Designing a minibinder against a Sel1 repeat family protein

The target is a Sel1 repeat family protein from a Verrucomicrobiota bacterium.

Target sequence: MNKTWYRKLFRHDEASDSARAKSDSSSVDAETQFALAVNYDIGAGEAQDDTKAANWYRKSAERGYALAQFNLALMYDHGQGVAKDQAEAAKWFLKAADQGDAGAQFQMGKRCQRDSFDVSKDNAGEARIEAFKWFNLAAEQGYKDSETHLERVNLLLTQEQLDEGQRRSAAFATRLKRG

Starting binder sequence: MSKEEKRRIKKLLKYFEEALELVKKFGKNPEYVKVAERIFLRAYKKYKKNPKSLKPVRDAEKAVVKVFRGRLSEKELEEILKVFKKAFKELRKR

Computed backbone of the complex, before any changes:
Amino acid sequence: MNKTWYRKLFRHDEASDSARAKSDSSSVDAETQFALAVNYDIGAGEAQDDTKAANWYRKSAERGYALAQFNLALMYDHGQGVAKDQAEAAKWFLKAADQGDAGAQFQMGKRCQRDSFDVSKDNAGEARIEAFKWFNLAAEQGYKDSETHLERVNLLLTQEQLDEGQRRSAAFATRLKRG
Amino acid sequence: MSKEEKRRIKKLLKYFEEALELVKKFGKNPEYVKVAERIFLRAYKKYKKNPKSLKPVRDAEKAVVKVFRGRLSEKELEEILKVFKKAFKELRKR
């Protein structure tokens, strides 16, 4: 790591910190909204407040900040600061996964895998192909549990389904590079 | 600021730099480094204002856990947290 990481930021902040801090912190920066959410989530500088944390995660997530989308999804998944809501969790995980967030891609893989075992749904093959796609994308990023899950899904795929899952992974990667 | 307080601030920056190197080593997403830098800069600024309190450093540790659990392996996260444990041990000494 470059020893100037804090000096570079420090010199910038020193020159304009008091003049700009008020306007920069008030409305625009999704990274700042994410940081505020984390502070409420853990009680840093403020009393811990899951409801306020969820609200700030949402503001940041609505601006497209993938880390906030992932954390908001987890809050819906567990009912932290919001009522537990698997549909909202899936929505926010998908948004983060579409931006290449490996943890969100892993979560999407697990959800598709669970769907593939739901005998009340007539889409097990499609769910397995999608689970393969998401686990493969996460595994390519080195997300550790993804390889194990990928291997398990692969055991349940026909060759045709495996080929389709690989095609979808490749198409996703190409689209992400262009966007 | 006392000589001792300047020394403690210098030690904190050294430990944050060490933690950042681990985030860079383990992370596959450049955003992880940016988020960690933001966490550590915030903690540094707060610690500098009141060097008698380790709360900003404790909050930085909690923020690292909140952000990186589920994104780094538990083993990788544990290595980063060992840097914080070492920092607390050294910064508590008088």

All structures and outcomes here are computed predictions of the binding interface, not measurements.

Problem. The starting design is the first incumbent, the design to beat. Its loop residue Lys28 only grazes target Gln141. What happens on mutating lysine 28 to glutamate?

Solution. Predicted binding is unchanged, so lysine stays. The glutamate brushes target Gln141 and Gly142, probably too lightly for its charge to matter.

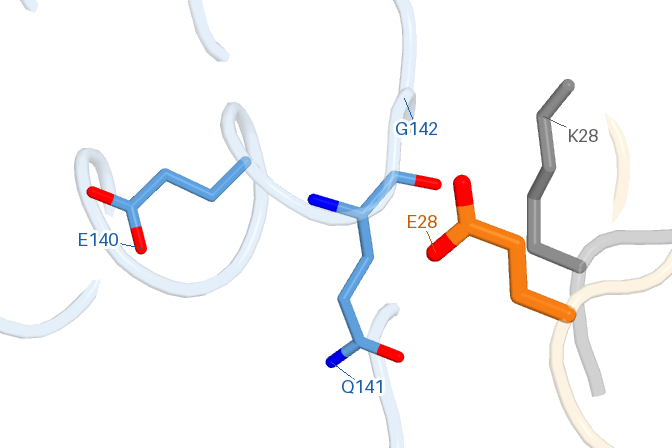
Lysine 28 to glutamate, with the old side chain in gray, the new one in orange, and target Glu140, Gln141 and Gly142 in blue. The close-ups each come from a single predicted structure, whose polar contacts are dashed; the description keeps to bonds found in a majority of the models.

Problem. In the binder's first helix, Leu20 rests against target Trp5. How does leucine 20 to isoleucine fare?

Solution. It ranks about the same and is not kept. Isoleucine meets the same tryptophan, which seems to accept either hydrophobic shape.

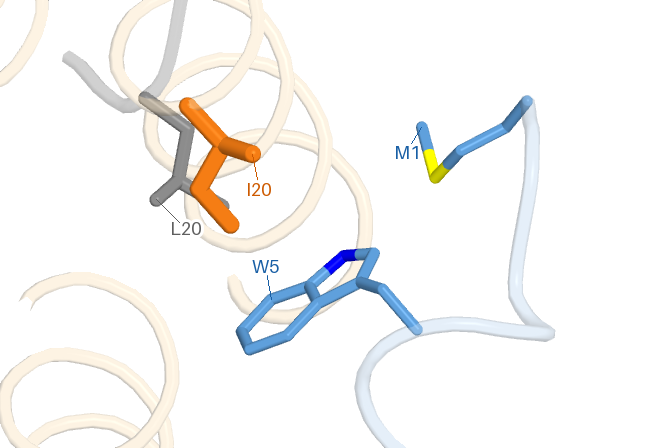
Leucine 20 to isoleucine, beside target Met1 and Trp5.

Problem. Binder Lys66, in the third helix, lies against target Asp41 and Ile42 and forms a salt bridge with the aspartate. What does lysine 66 to arginine do?

Solution. Predicted binding is reduced, and the incumbent stands. Arginine pairs with target Asp41 and Asp50 and hydrogen-bonds to the Asp41 backbone, but leaves Ile42. Binder Asp59, Lys62 and Val67 also lose packing, which may outweigh the added polar contacts.

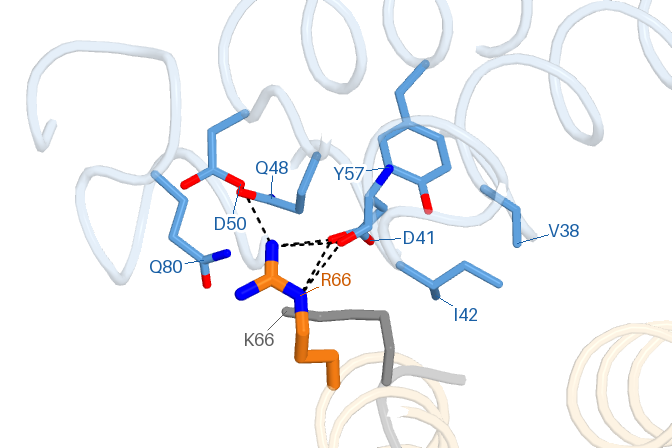
Lysine 66 to arginine, among target residues including Asp41, Ile42 and Asp50.

Problem. Binder Lys45, in the second helix, makes a salt bridge with target Asp13. What follows from lysine 45 to tyrosine?

Solution. The prediction is level, so lysine remains. The ring settles against target Phe10, apparently an even trade for the charge pair.

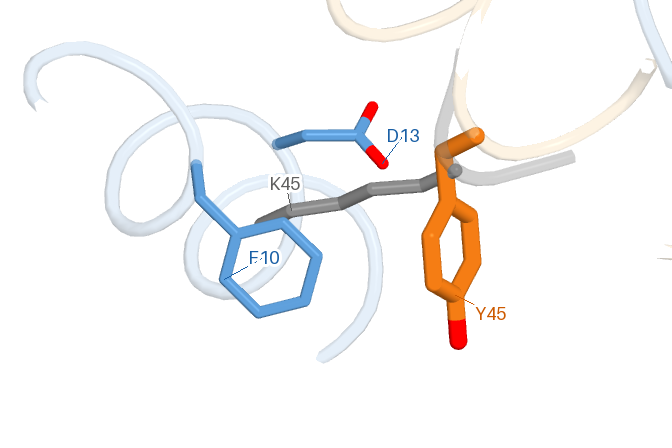
Lysine 45 to tyrosine, with target Phe10 and Asp13.

Problem. This round returns to binder Lys28, on the fringe of target Gln141. What about lysine 28 to arginine?

Solution. It ties with the incumbent and is set aside. Arginine also just skims Gln141, again suggesting a peripheral position.

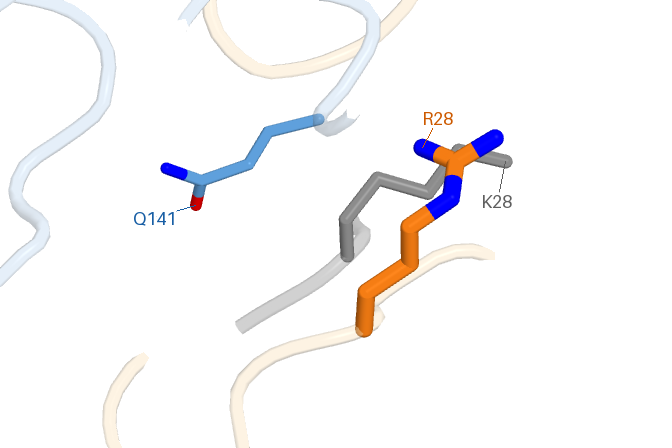
Lysine 28 to arginine, near target Gln141.

Problem. Binder Arg71, in a loop, lies on target Leu67 and Phe70 and hydrogen-bonds to target Asn71 and the Leu67 backbone. How does arginine 71 to tyrosine compare?

Solution. It comes out behind in the prediction and is dropped. Tyrosine gives up those contacts and hardly reaches target Tyr143. A rigid ring probably cannot replace arginine's flexible reach and hydrogen-bond donors.

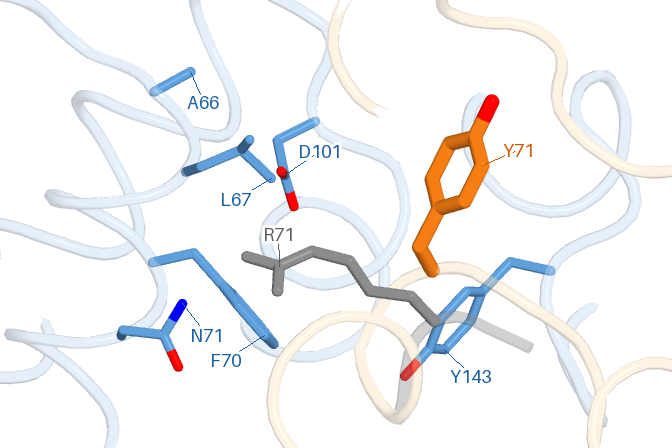
Arginine 71 to tyrosine, with target Leu67, Phe70, Asn71 and Tyr143.

Problem. Binder Lys66 still pairs with target Asp41 and touches Ile42. What is the effect of lysine 66 to asparagine?

Solution. It ranks far worse and is discarded. The complex cannot be modelled with confidence, so there are no new contacts to read. Together with the arginine result, this suggests that the site needs both the charge and the slim shape of lysine.

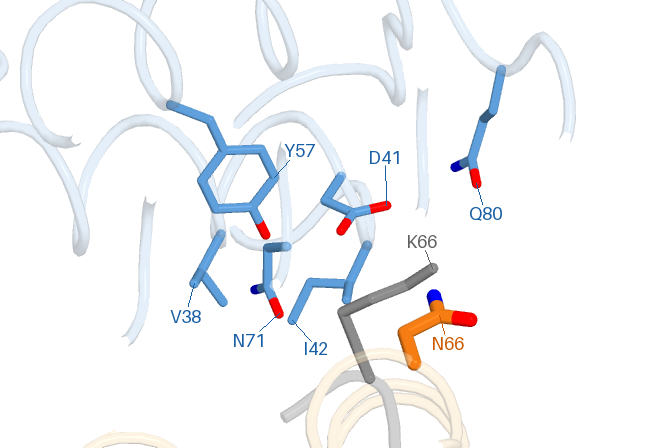
Lysine 66 to asparagine, with target Val38, Asp41 and Ile42.

Problem. Binder Leu41, in the second helix, touches target Leu9. Does leucine 41 to methionine change the ranking?

Solution. Predicted binding is essentially unchanged, and leucine stays. Methionine spreads across target Trp5, Lys8 and Leu9, so touching more residues need not bring a gain.

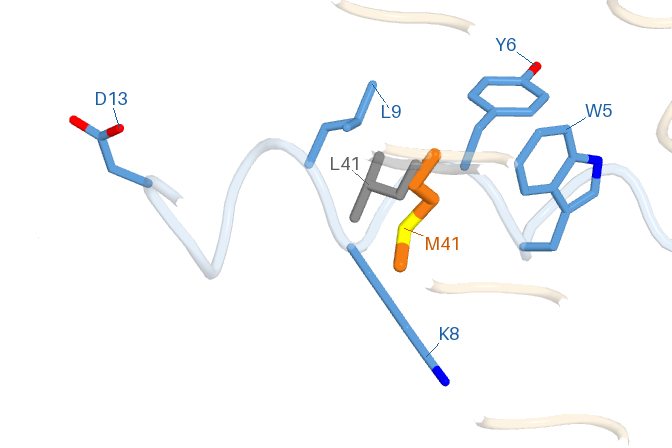
Leucine 41 to methionine, with target Trp5, Lys8 and Leu9.

Problem. Binder Ile39, also in the second helix, has no consistent contact with the target. What comes of isoleucine 39 to leucine?

Solution. Predicted binding is greatly improved, and this becomes the incumbent. Leucine packs against target Ala35 and Val38, and binder Arg42 now meets Ala35 too. Moving the branch one carbon outward probably lets the side chain fit this hydrophobic patch, outweighing some polar contacts lost elsewhere.

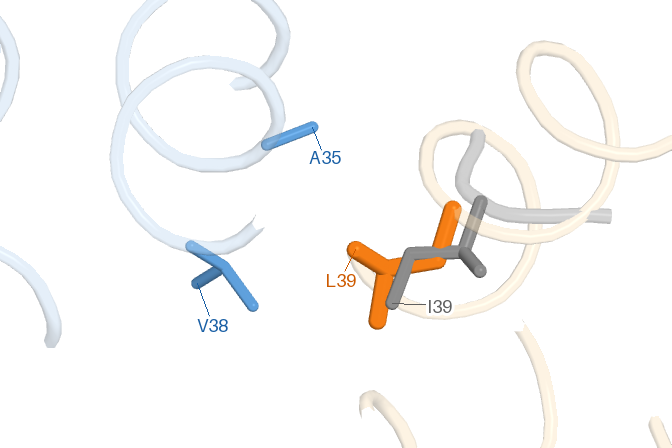
Isoleucine 39 to leucine, with target Ala35 and Val38.

Problem. In this incumbent, first-helix Glu21 touches target Met1 and hydrogen-bonds to its backbone. How does glutamate 21 to tyrosine do?

Solution. The calculation disfavors it, so glutamate stays. Tyrosine finds no lasting partner, and losing the hold on the target's first residue may be the cost.

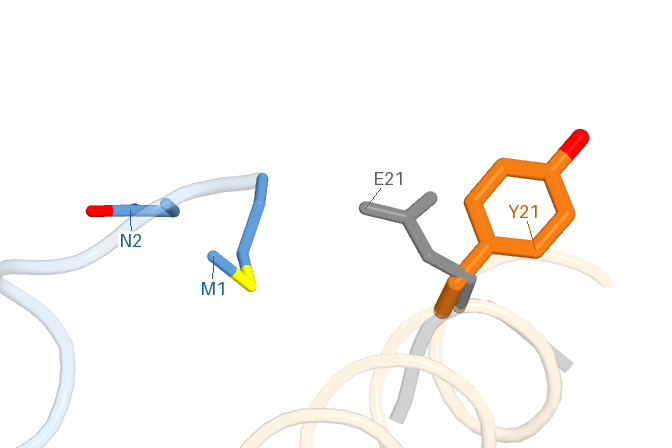
Glutamate 21 to tyrosine, with target Met1 and Asn2.

Problem. Binder Asp59, in the third helix, sits against target Ala44 and hydrogen-bonds to the backbone of target Gly45. What does aspartate 59 to tyrosine bring?

Solution. It is predicted to weaken binding sharply and is rejected. The ring lies on target Gly43 and Ala44 without the hydrogen bond, and binder Gly70 and Arg71 also lose contacts. This target loop seems to suit a small hydrogen-bond acceptor.

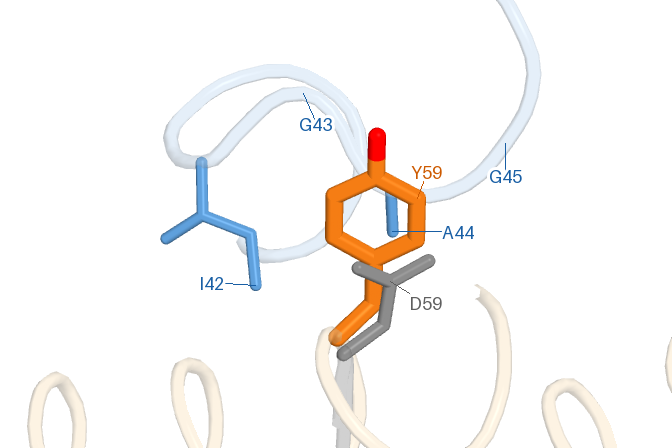
Aspartate 59 to tyrosine, with target Gly43, Ala44 and Gly45.

Problem. Binder Leu13, in the first helix, leans on target Tyr6. Where does leucine 13 to asparagine rank?

Solution. It ranks better and joins Leu39 in a new incumbent. Asparagine only brushes target Asn2, Trp5 and Tyr6, but binder Tyr44 gains a hydrogen bond to Tyr6. The benefit may be indirect, with the smaller side chain letting its neighbors settle.

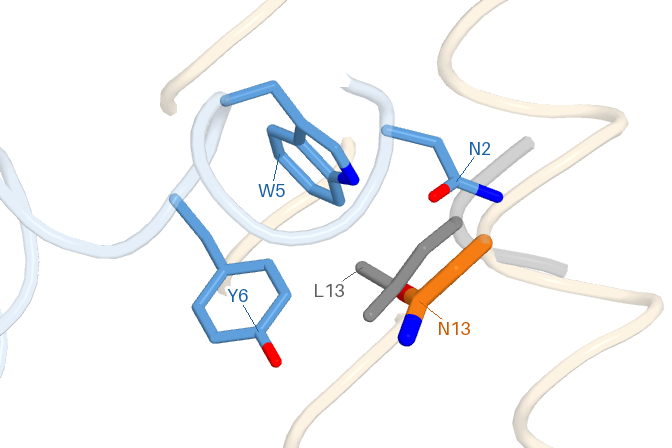
Leucine 13 to asparagine, with target Asn2, Trp5 and Tyr6.

Problem. Binder Leu41 now contacts target Tyr6, Leu9, Phe10 and Asp13. What happens with leucine 41 to isoleucine?

Solution. The calculation has no clear preference, and the incumbent holds. Isoleucine keeps the same partners. As with methionine, hydrophobic character seems to matter more than exact shape.

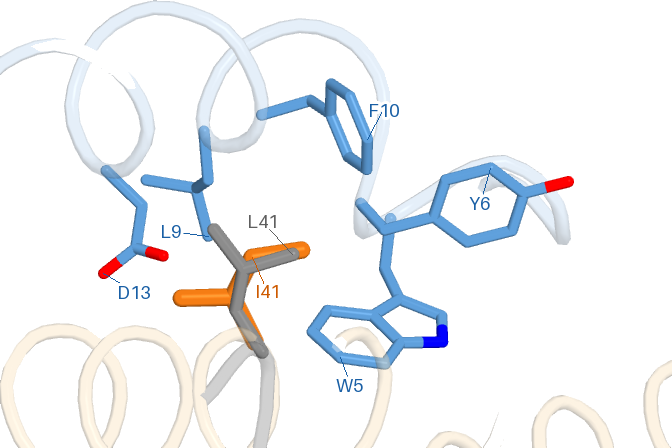
Leucine 41 to isoleucine, with target Tyr6, Leu9, Phe10 and Asp13.

Problem. With Asn13 in the binder, its Asp59 still touches target Ala44 and bonds to the Gly45 backbone. How does aspartate 59 to tyrosine fare in this setting?

Solution. It ranks worse and is dropped again. Tyrosine covers target Ala44 and Gly45 but lacks the backbone hydrogen bond, a likely cause in both rounds.

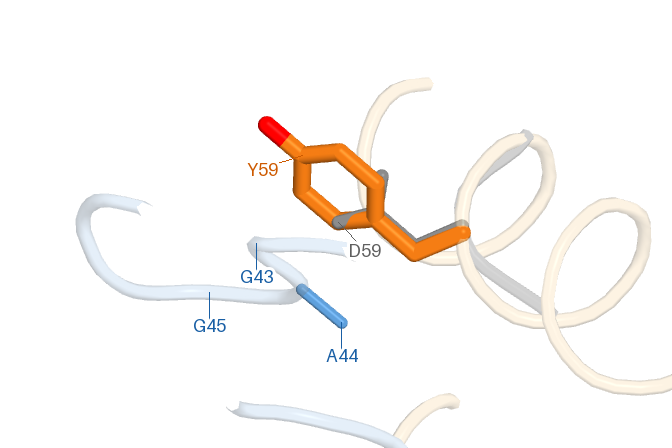
Aspartate 59 to tyrosine, beside target Gly43, Ala44 and Gly45.

Problem. Binder Glu37, in the second helix, lies against target Leu9. What results from glutamate 37 to isoleucine?

Solution. The mutation falls far behind in the prediction and is not kept. No reliable binding arrangement emerges, so contacts cannot explain the loss.

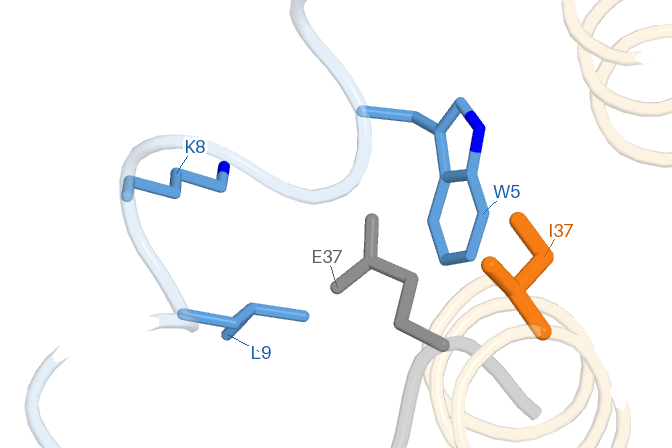
Glutamate 37 to isoleucine, laid onto the earlier design's pose, with target Trp5, Lys8 and Leu9.

Problem. Binder Leu39 rests on target Ala35 and Val38. What does leucine 39 to asparagine do?

Solution. Predicted binding is greatly reduced, so leucine stays. Like the original isoleucine, asparagine makes no steady contact. The patch appears to require both a nonpolar side chain and a suitable shape.

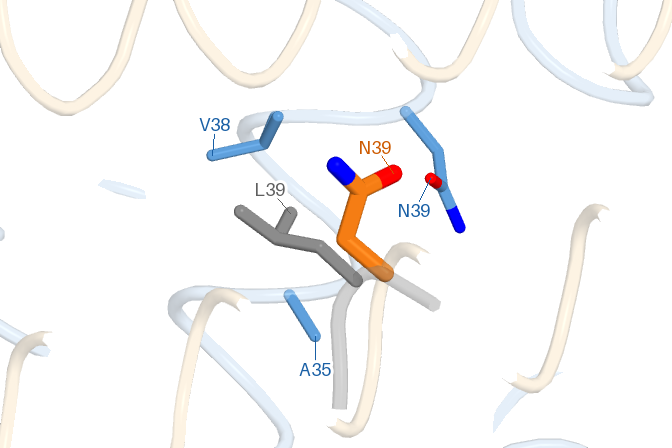
Leucine 39 to asparagine, with target Ala35, Val38 and Asn39.

Problem. Binder Glu17, in the first helix, touches target Asn2. How does glutamate 17 to leucine compare?

Solution. It is disfavored by the calculation and left out. Leucine reaches target Lys3 and Trp5, but binder Arg42, Tyr44 and Lys45 lose contacts with target Asp13, Tyr6 and Phe10, respectively. The new packing may shift this stretch of the target.

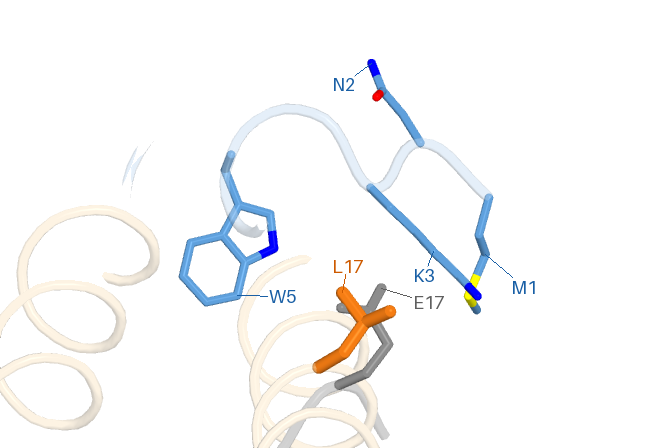
Glutamate 17 to leucine, with target Asn2, Lys3 and Trp5.

Problem. Binder Arg42, in the second helix, forms salt bridges with target Asp13, Asp17 and Glu46 and touches Ala35. What follows from arginine 42 to phenylalanine?

Solution. It comes out ahead in the prediction and becomes the incumbent. The ring packs against target Thr32, Ala35 and Leu36. Burying this surface is plausibly worth more than salt bridges that must compete with water.

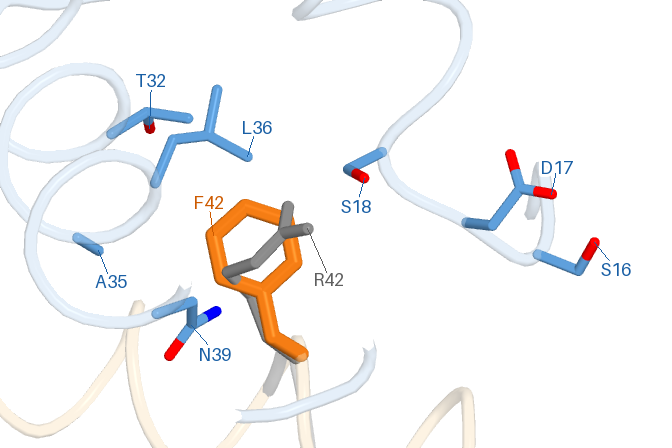
Arginine 42 to phenylalanine, with target Asp17, Thr32, Ala35 and Leu36.

The best design carries isoleucine 39 to leucine, leucine 13 to asparagine and arginine 42 to phenylalanine. It ranks far better than the start, and its interface is predicted with confidence.

Final binder sequence: MSKEEKRRIKKLNKYFEEALELVKKFGKNPEYVKVAERLFLFAYKKYKKNPKSLKPVRDAEKAVVKVFRGRLSEKELEEILKVFKKAFKELRKR

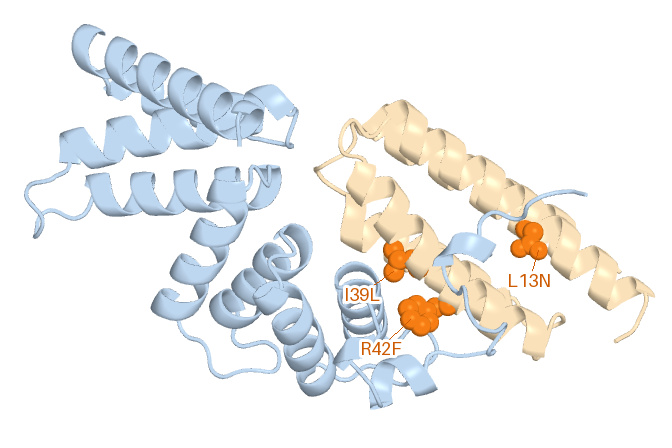
The final complex, with the target in pale blue, the binder in pale orange and the side chains that differ from the start as orange spheres.

The predictions favor a binder that covers target Thr32, Ala35, Leu36 and Val38 with well-fitted hydrophobic side chains, here leucine at position 39 and phenylalanine at 42. Around them, they favor binder Lys66 against target Asp41, binder Asp59 at the backbone of target Gly45, and binder Arg71, which in the final model lies on target Leu67 and Tyr143 and pairs with Asp101.

Near the target's amino terminus, the calculation prefers asparagine to leucine at binder position 13, where it ends up hydrogen-bonded to target Trp5. Binder positions 20 and 41 accept similar hydrophobic residues, and 28 and 45 tolerate the changes tried. The predictions argue against tyrosine at binder positions 21, 59 and 71, arginine or asparagine at 66, and isoleucine or asparagine at 39. They also favor keeping binder Glu17 and Glu37 over the hydrophobic replacements tried, even with nonpolar target residues close by.